Tuning a minibinder against a Flavobacterium lipocalin-like protein

The surface this binder covers is a stretch of beta strands and adjoining loops on a lipocalin-like domain-containing protein from Flavobacterium. Aromatic and aliphatic side chains lie along the strands, with many acidic ones around them.

Target sequence: MKHKFLALGLAGLFMTSCSSDDDNSNNVNMSLLTTKKWYYVSDRVNGETIPYEDHETCGKDYVEFTTTGTVSHVDVWNCNGNTPETETIPGTYNVTGKNIVINMAGFTLGANVKRLTSETLVLESQYDYDEDGTPETVTQTYTSQP

Starting binder, a helical design of 75 residues: QKEKYYKEAYELFAEIKKLPPNSDEAIELLKKIFKIIEKFKKKKLYMSQRILAYSLLKQGNDEKLEKLIKKLAKQ

This is the structural model for those sequences.
């Protein structure tokens, strides 16, 4: 059974997956998206980069996507010594092409996946960042590195 | 100075808890809390933090929302 011996995921299969730049893809790499914790790094809006400075010393905040269409927002809201106290805020998501739609309790955000590598996720959305009624382009950067 | 801002934000949150979830009044009070926090931190809140707060308000999840507000109001 040649296929049984090939079930080890031989190098031939990996040759196609090694071409991430060749992918120049109109589609999100779901294996990269769903296998990592994505820690907040910064927002960019109106020419300004706003570093995420609200990580606790005992643990960092992140978002995590599952293969089953759920997304979890994990917030470390307090440290008990070195022990993080966390809250998880769940949601759902769908991906179409390079677009992701996240729903959290009926609040919906659409974003374009500008960059996705093994270490970096960059989302771009229209959001009323200043709450003045006019959406701005917001770029959110995440890292898979804790 | 920070004690004044913390007290003001917390008093507004106490009023939110008395209101129906996702009411226009509760939303406006949450926006006031954000502005107080931004003023004393001298920086804008992150998009994800706003979205999380509005989502929790819409759910009526006062406990998680309070934890998030307390975290955001820290140094």
């Amino acid at each position: 059974m040649k296929h049984k011996f090939l079930a080890l995921g031989l190098a031939g299969l990996f040759m196609t997956s090694c071409s991430s730049d060749d992918d120049n893809s109109n589609n999100v790499n779901m294996s990269l998206l769903t296998t990592k914790k994505w820690y907040y790094v910064s927002d960019r809006v109106n020419g300004e980069t706003i570093p995420y400075e609200d990580h606790e010393t005992c643990g960092k905040d992140y978002v995590e996507f599952t293969t089953t269409g759920t997304v979890s927002h994990v917030d470390v809201w307090n440290c008990n010594g070195n022990t993080p106290e966390t809250e998880t805020i769940p949601g759902t998501y769908n991906v179409t092409g390079k677009n992701i739609v996240i729903n959290m309790a009926g609040f919906t955000l659409g974003a374009n996946v500008k960059r996705l590598t093994s270490e970096t996720l960059v989302l771009e959305s229209q959001y009323d960042y200043d709450e003045d009624g006019t959406p701005e382009t917001v770029t959110q950067t995440y890292t898979s590195q804790p | 100075q920070k004690e004044k801002y913390y007290k003001e934000a917390y008093e507004l949150f106490a009023e939110i808890k008395k209101l129906p979830p996702n009411s226009d009044e509760a939303i406006e009070l949450l926006k006031k809390i954000f502005k107080i926090i931004e003023k004393f931190k001298k920086k804008k809140l992150y998009m994800s933090q706003r979205i999380l707060a509005y989502s929790l308000l819409k759910q009526g999840n006062d406990e998680k929302l309070e934890k998030l507000i307390k975290k955001l109001a820290k140094q």

Every structure and outcome here is computed, and none has experimental support. Each candidate is made from the best design so far, the parent, and compared with it. Changes always refer to the binder.

1. K58A+K74R. Binder Lys58 in helix 3 only grazes the target, while Lys74 in helix 4 pairs with target Glu56 and hydrogen-bonds to Asn78 and the Trp77 backbone. The predicted interface is better, and this candidate becomes the parent. Ala58 makes little contact and Arg74 keeps only the backbone bond in this model, so the contacts don't explain the gain.

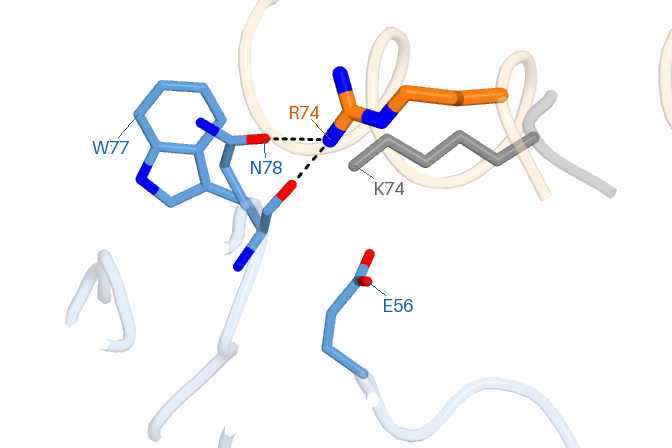
K74R near target Glu56, Trp77 and Asn78, with the old side chain gray, the new one orange and target residues blue. In every panel, a dashed line is a polar contact in that particular model; only those that persist from model to model count as bonds in the text.

2. Y46T+R50K. The binder's loop residue Tyr46 lies against target Asp43, Ile50, Pro51, Tyr52 and Asp54 and makes two backbone hydrogen bonds. Arg50, in binder helix 3, rests on target Tyr127, bonds to the Tyr129 backbone and pairs with Glu131. This variant is predicted to bind less strongly. Thr46 reaches only target Asp43 and Tyr52, and Lys50 keeps only the backbone bond. The combined loss plausibly accounts for the drop.

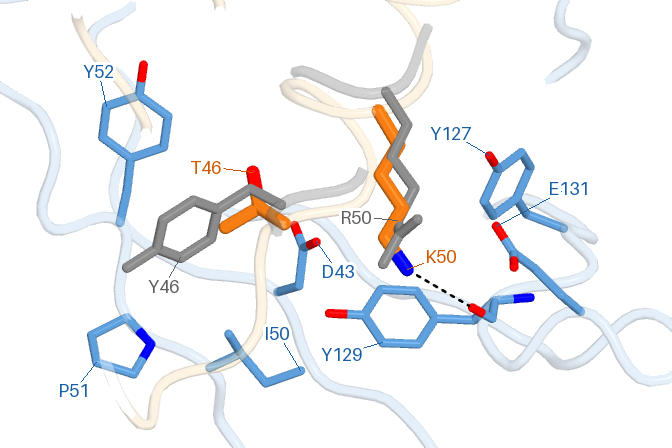
Y46T+R50K with target Asp43, Ile50, Pro51, Tyr52, Tyr127, Tyr129 and Glu131.

3. R50F+Y54K. Binder Arg50 and Tyr54, a turn apart, both engage target Glu131, and Tyr54 also leans on target Phe107. The candidate is predicted to bind far less tightly than the parent. Lys54 forms a salt bridge to Glu131, but Phe50 hardly reaches the target. A ring cannot replace arginine's charge or hydrogen bonds, which may be the main cost.

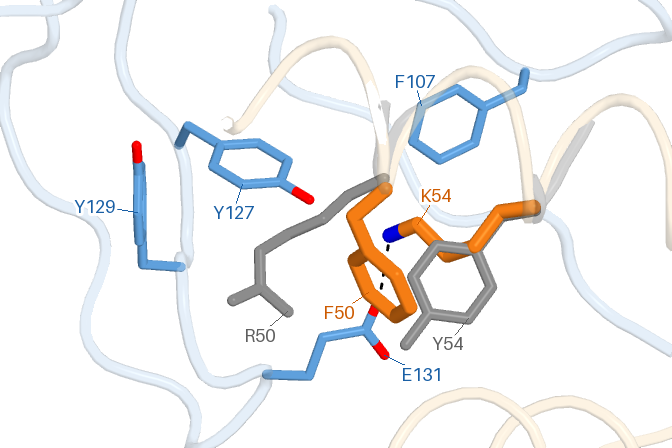
R50F+Y54K with target Phe107, Tyr127, Tyr129 and Glu131.

4. K41R+K71D. Lys41, in binder helix 2, pairs with target Asp54. Lys71, in helix 4, bridges target Asp61 and Asp75, bonds to the Asp54 and Val76 backbones and lies against Trp77. The modelled interface is much worse. Arg41 finds no stable partner, and Asp71 ends up near the like charge of target Glu56. Reversing the charge in such an acidic site is the likelier cause.

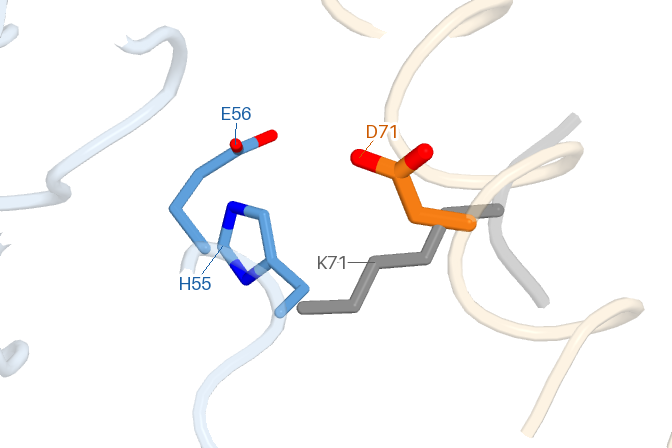
K71D near target His55 and Glu56, with the old binder overlaid on the new pose.

5. K44R+Q59L. The binder's loop residue Lys44 touches target Tyr129 and pairs with Asp130, and Gln59 in helix 3 rests on target Ala105. This variant is expected to bind about as strongly as the parent, which stays. Arg44 adds a salt bridge to target Glu48 and Leu59 keeps the Ala105 contact. An extra ion pair may be worth little where water competes for it.

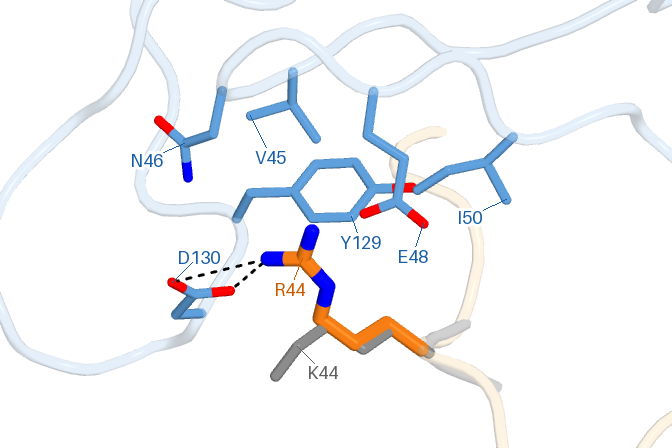
K44R with target Glu48, Ile50, Tyr129 and Asp130.

6. K44P+S55T. Binder Lys44 sits by target Tyr129 and Asp130, while Ser55 in helix 3 only skims target Met104, Ala105 and Phe107. Binding is predicted to be tighter, and both changes carry forward. Pro44 sits against target Ile50 and Tyr129, and Thr55 against Met104. Proline may stiffen the loop and threonine's methyl may fill a gap, though their shares can't be separated.

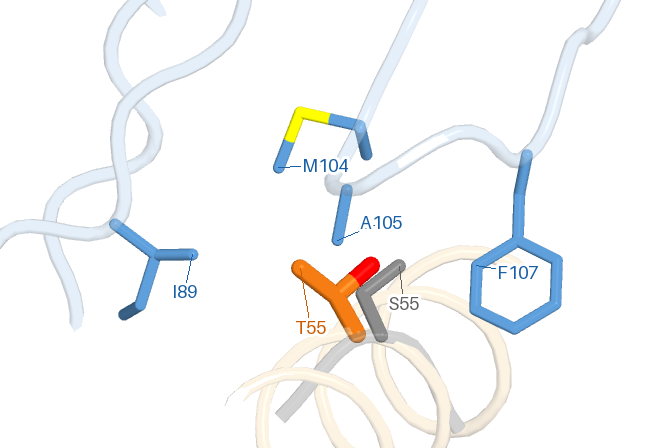
S55T with target Ile89, Met104, Ala105 and Phe107.

7. Q59I+K67W. Binder Gln59 touches target Ala105, and Lys67 in helix 4 lies along target Trp77 and pairs with Glu87. The computed interface is much worse than the new parent's. Ile59 scarcely meets Ala105, and Trp67 keeps the Trp77 contact but loses Glu87. Since candidate 5 tolerates leucine at 59, I suspect the lost salt bridge, although isoleucine's branching could also matter.

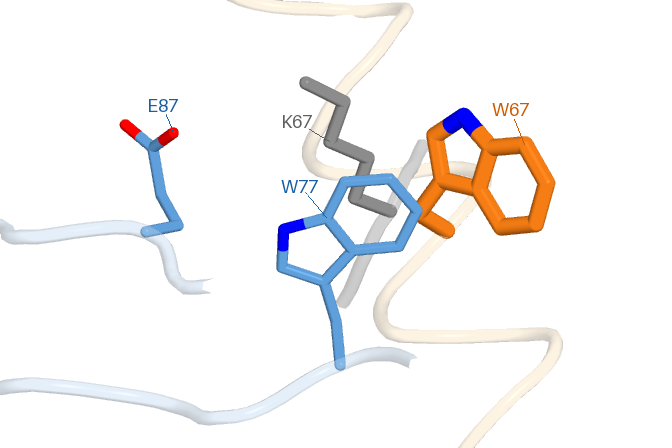
K67W with target Trp77 and Glu87.

8. K41S+K43R. Binder Lys41 pairs with target Asp54, and the loop residue Lys43 with target Glu53. Predicted strength is about the same, so the parent stays. Ser41 makes no lasting contact, while Arg43 takes over Asp54. One positive charge may be enough for this acidic loop.

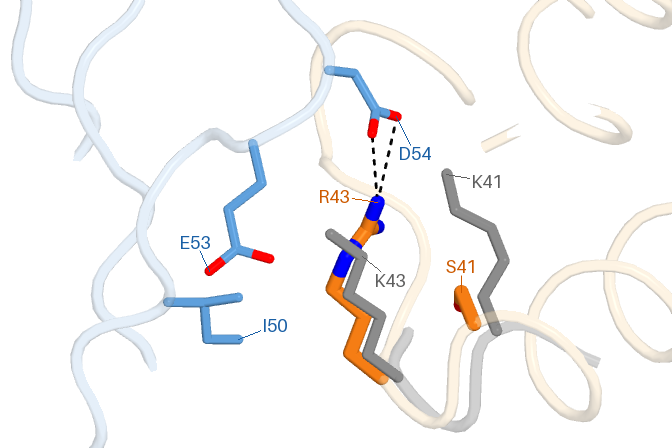
K41S+K43R with target Ile50, Glu53 and Asp54.

9. R50I+K71Y. Binder Arg50 pairs with target Glu131, and Lys71 with target Asp61 and Asp75. The candidate is expected to bind less tightly. Ile50 contacts target Tyr127 and Tyr129, while Tyr71 hydrogen-bonds to Glu56 and the Asp54 backbone and rests on Trp77. These neutral contacts apparently don't repay the lost salt bridges.

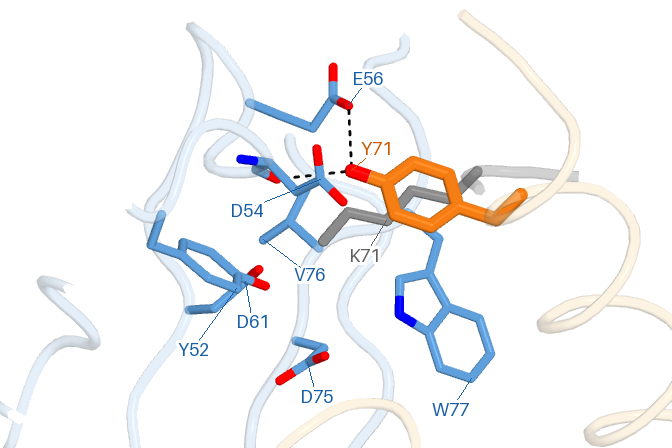
K71Y with target Asp54, Glu56, Asp61, Asp75 and Trp77.

10. I51L+L68V. Ile51, in binder helix 3, sits on target Tyr127, and Leu68 in helix 4 just brushes target Asp75. The predicted interface is far worse. Leu51 keeps Tyr127 and adds target Leu8, and Val68 remains marginal, so the contacts offer no explanation. Valine's weaker preference for helices is one possibility.

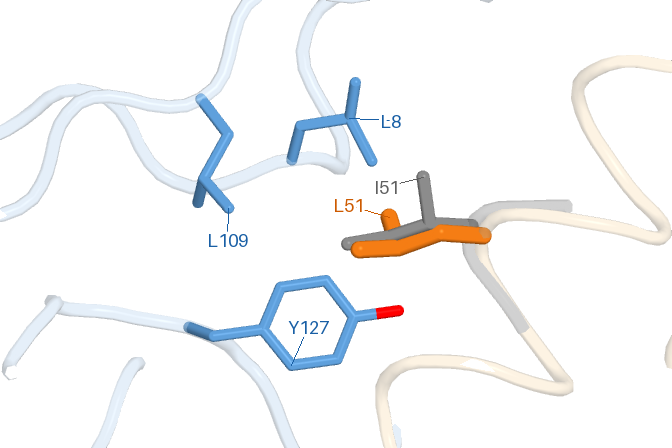
I51L with target Leu8, Leu109 and Tyr127.

11. F34K+Y54T. Phe34, in binder helix 2, only grazes target Glu131, to which binder Tyr54 hydrogen-bonds. This variant is predicted to bind about as strongly and is not kept. Thr54 has no persistent contact, but Lys34 forms a salt bridge to Glu131. One partner for that acid may be standing in for another.

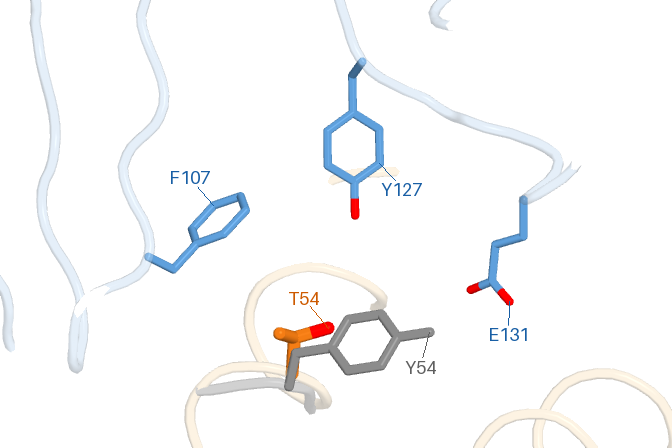
Y54T with target Phe107, Tyr127 and Glu131.

12. K43D+Y54A. Binder Lys43 pairs with target Glu53, and binder Tyr54 bonds to target Glu131. Binding is modelled as far weaker. The binder's new Asp43 has no stable partner, and Ala54 touches only target Phe107. Unlike in candidate 11, nothing replaces the bond to Glu131, and a negative charge beside the acidic loop probably adds to the cost.

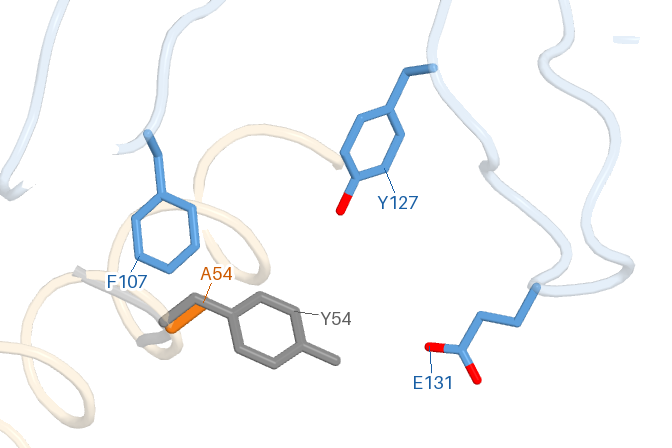
Y54A with target Phe107, Tyr127 and Glu131.

13. K43R+Y46T. Binder Lys43 pairs with target Glu53, and Tyr46 spreads over target Asp43 and the stretch from Ile50 to Asp54. The predicted interface is likely equal to the parent's, and the parent stays. Thr46 again touches only target Asp43 and Tyr52, but Arg43 bridges both Glu53 and Asp54, which may compensate. Despite its many contacts, the tyrosine seems replaceable in this setting.

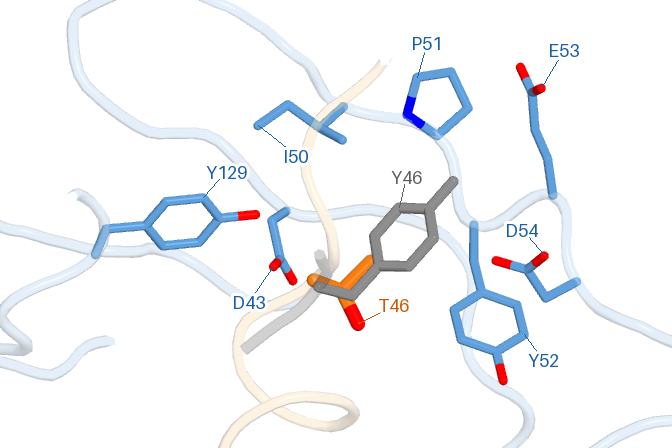
Y46T with target Asp43, Ile50, Pro51, Tyr52, Glu53 and Asp54.

14. L45Y+Q59L. The binder's loop residue Leu45 bonds to target Tyr129 through its backbone, and Gln59 rests on target Ala105. This variant is expected to bind less strongly. Both contacts survive, though binder Tyr54 and Ala58 lose some packing. Q59L is tolerated in candidate 5, which points tentatively to Tyr45, whose ring adds bulk without any new target contact.

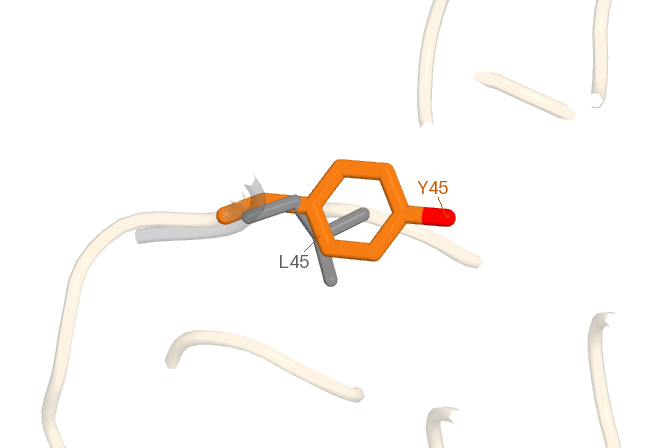
L45Y, with no target residue close enough to be drawn.

15. M47F+S48G. At the start of binder helix 3, Met47 nestles among target Leu109, Tyr127, Tyr129, Val138 and Gln140, and its backbone bonds to target Asp43. Binder Ser48 touches target Tyr40. The candidate is predicted to bind much less tightly. The pose shifts, with Phe47 now against target Met104, Phe107 and Thr108 and Gly48 making little contact. A rigid ring may not fit where flexible methionine does, and glycine may loosen the helix.

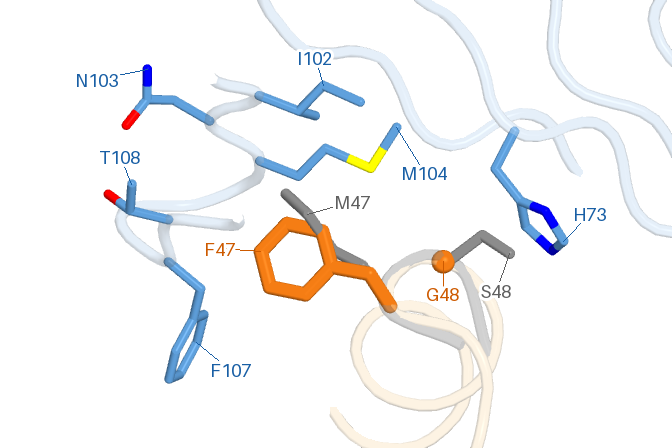
M47F+S48G near target His73, Met104, Phe107 and Thr108, with the old binder overlaid on the new pose.

16. K41V+I51V. Binder Lys41 pairs with target Asp54, and Ile51 sits on target Tyr127. The computed interface is worse. Val41 loses the salt bridge, and Val51 still touches Tyr127 with one carbon fewer. Thinner packing could be responsible, as could losing Lys41 with no Arg43 to cover for it.

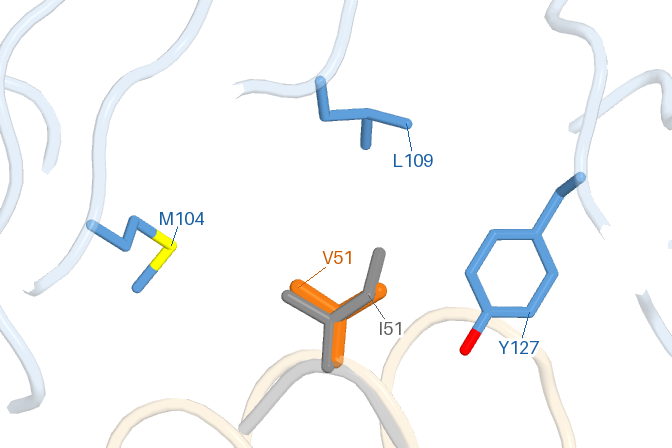
I51V with target Met104, Leu109 and Tyr127.

17. R50K+L52I. Binder Arg50 engages target Tyr127, Tyr129 and Glu131, and its helix neighbour Leu52 lies against target His73 and Ile89. Predicted strength is about unchanged, and the parent stays. Ile52 keeps both contacts, and Lys50 holds the Tyr129 backbone bond and, unlike in candidate 2, the Glu131 salt bridge. Lysine seems adequate when it makes that pair.

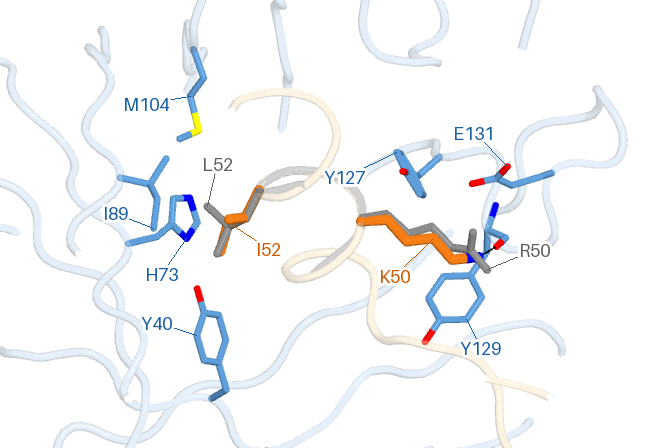
R50K+L52I with target His73, Ile89, Tyr127, Tyr129 and Glu131.

18. F34Y+M47R. Binder Phe34 is barely in reach of target Glu131, while Met47 fills the hollow by target Leu109, Tyr127 and Val138. The candidate is expected to bind far less tightly. It has no reliable modelled pose, so new contacts can't be read. Putting a charge into that mostly nonpolar hollow is the likely problem.

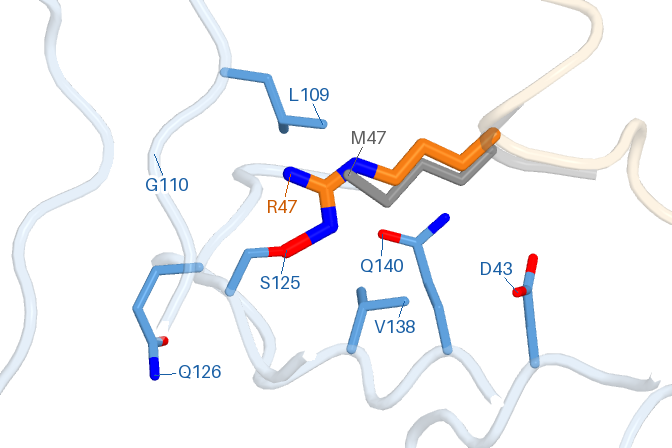
M47R with target Asp43, Leu109, Ser125, Val138 and Gln140.

19. P44V+L72K. Binder Pro44 rests on target Ile50 and Tyr129, and Leu72 in helix 4 just grazes target Asp54. The predicted interface is worse. Val44 keeps both contacts and Lys72 pairs with Asp54, but binder Lys41 and Lys43 lose their salt bridges. The new lysine may compete with them, or the loop may relax without proline.

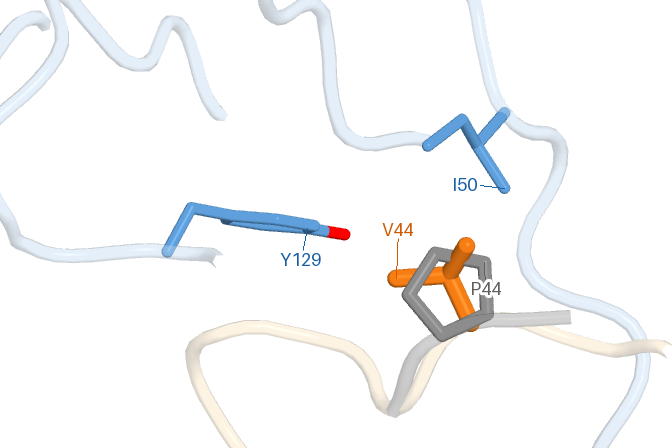
P44V with target Ile50 and Tyr129.

The best design is candidate 6, carrying K44P+S55T+K58A+K74R. Its interface is confidently modelled and predicted to be better than the starting one.

Final sequence: QKEKYYKEAYELFAEIKKLPPNSDEAIELLKKIFKIIEKFKKKPLYMSQRILAYTLLAQGNDEKLEKLIKKLARQ

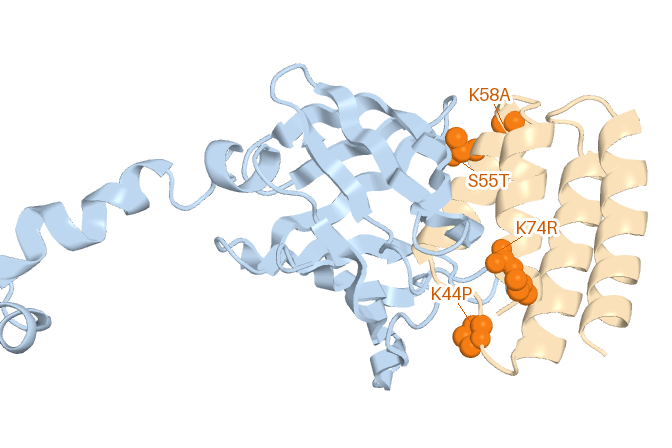
The final complex, with the target pale blue, the binder pale orange and side chains that differ from the start as orange spheres.

So what does this target want? Changes come in pairs throughout, so each preference is an inference. The predictions favor a nonpolar centre, with binder Met47 in the hollow by target Leu109, Tyr127 and Val138, Ile51 on Tyr127, and leucine or isoleucine at 52 against His73 and Ile89. They also favor binder Pro44 together with Thr55, and Ala58 together with Arg74.

Around that centre they favor positive charges facing the target's acids: binder Lys71 for Asp61 and Asp75, Lys67 for Glu87, arginine or lysine at 50 for Glu131, and a basic residue at 41 or 43 for Glu53 and Asp54. Binder Tyr46 and Tyr54 look replaceable, but only in candidates where another side chain gains a salt bridge nearby.

The changes to avoid, going by the predictions, are acids at binder positions 43 or 71, neutral replacements at 50, 67 or 71, a ring or a charge at 47, and probably reshaping Ile51 or enlarging Leu45. An added salt bridge does not by itself promise a better predicted interface.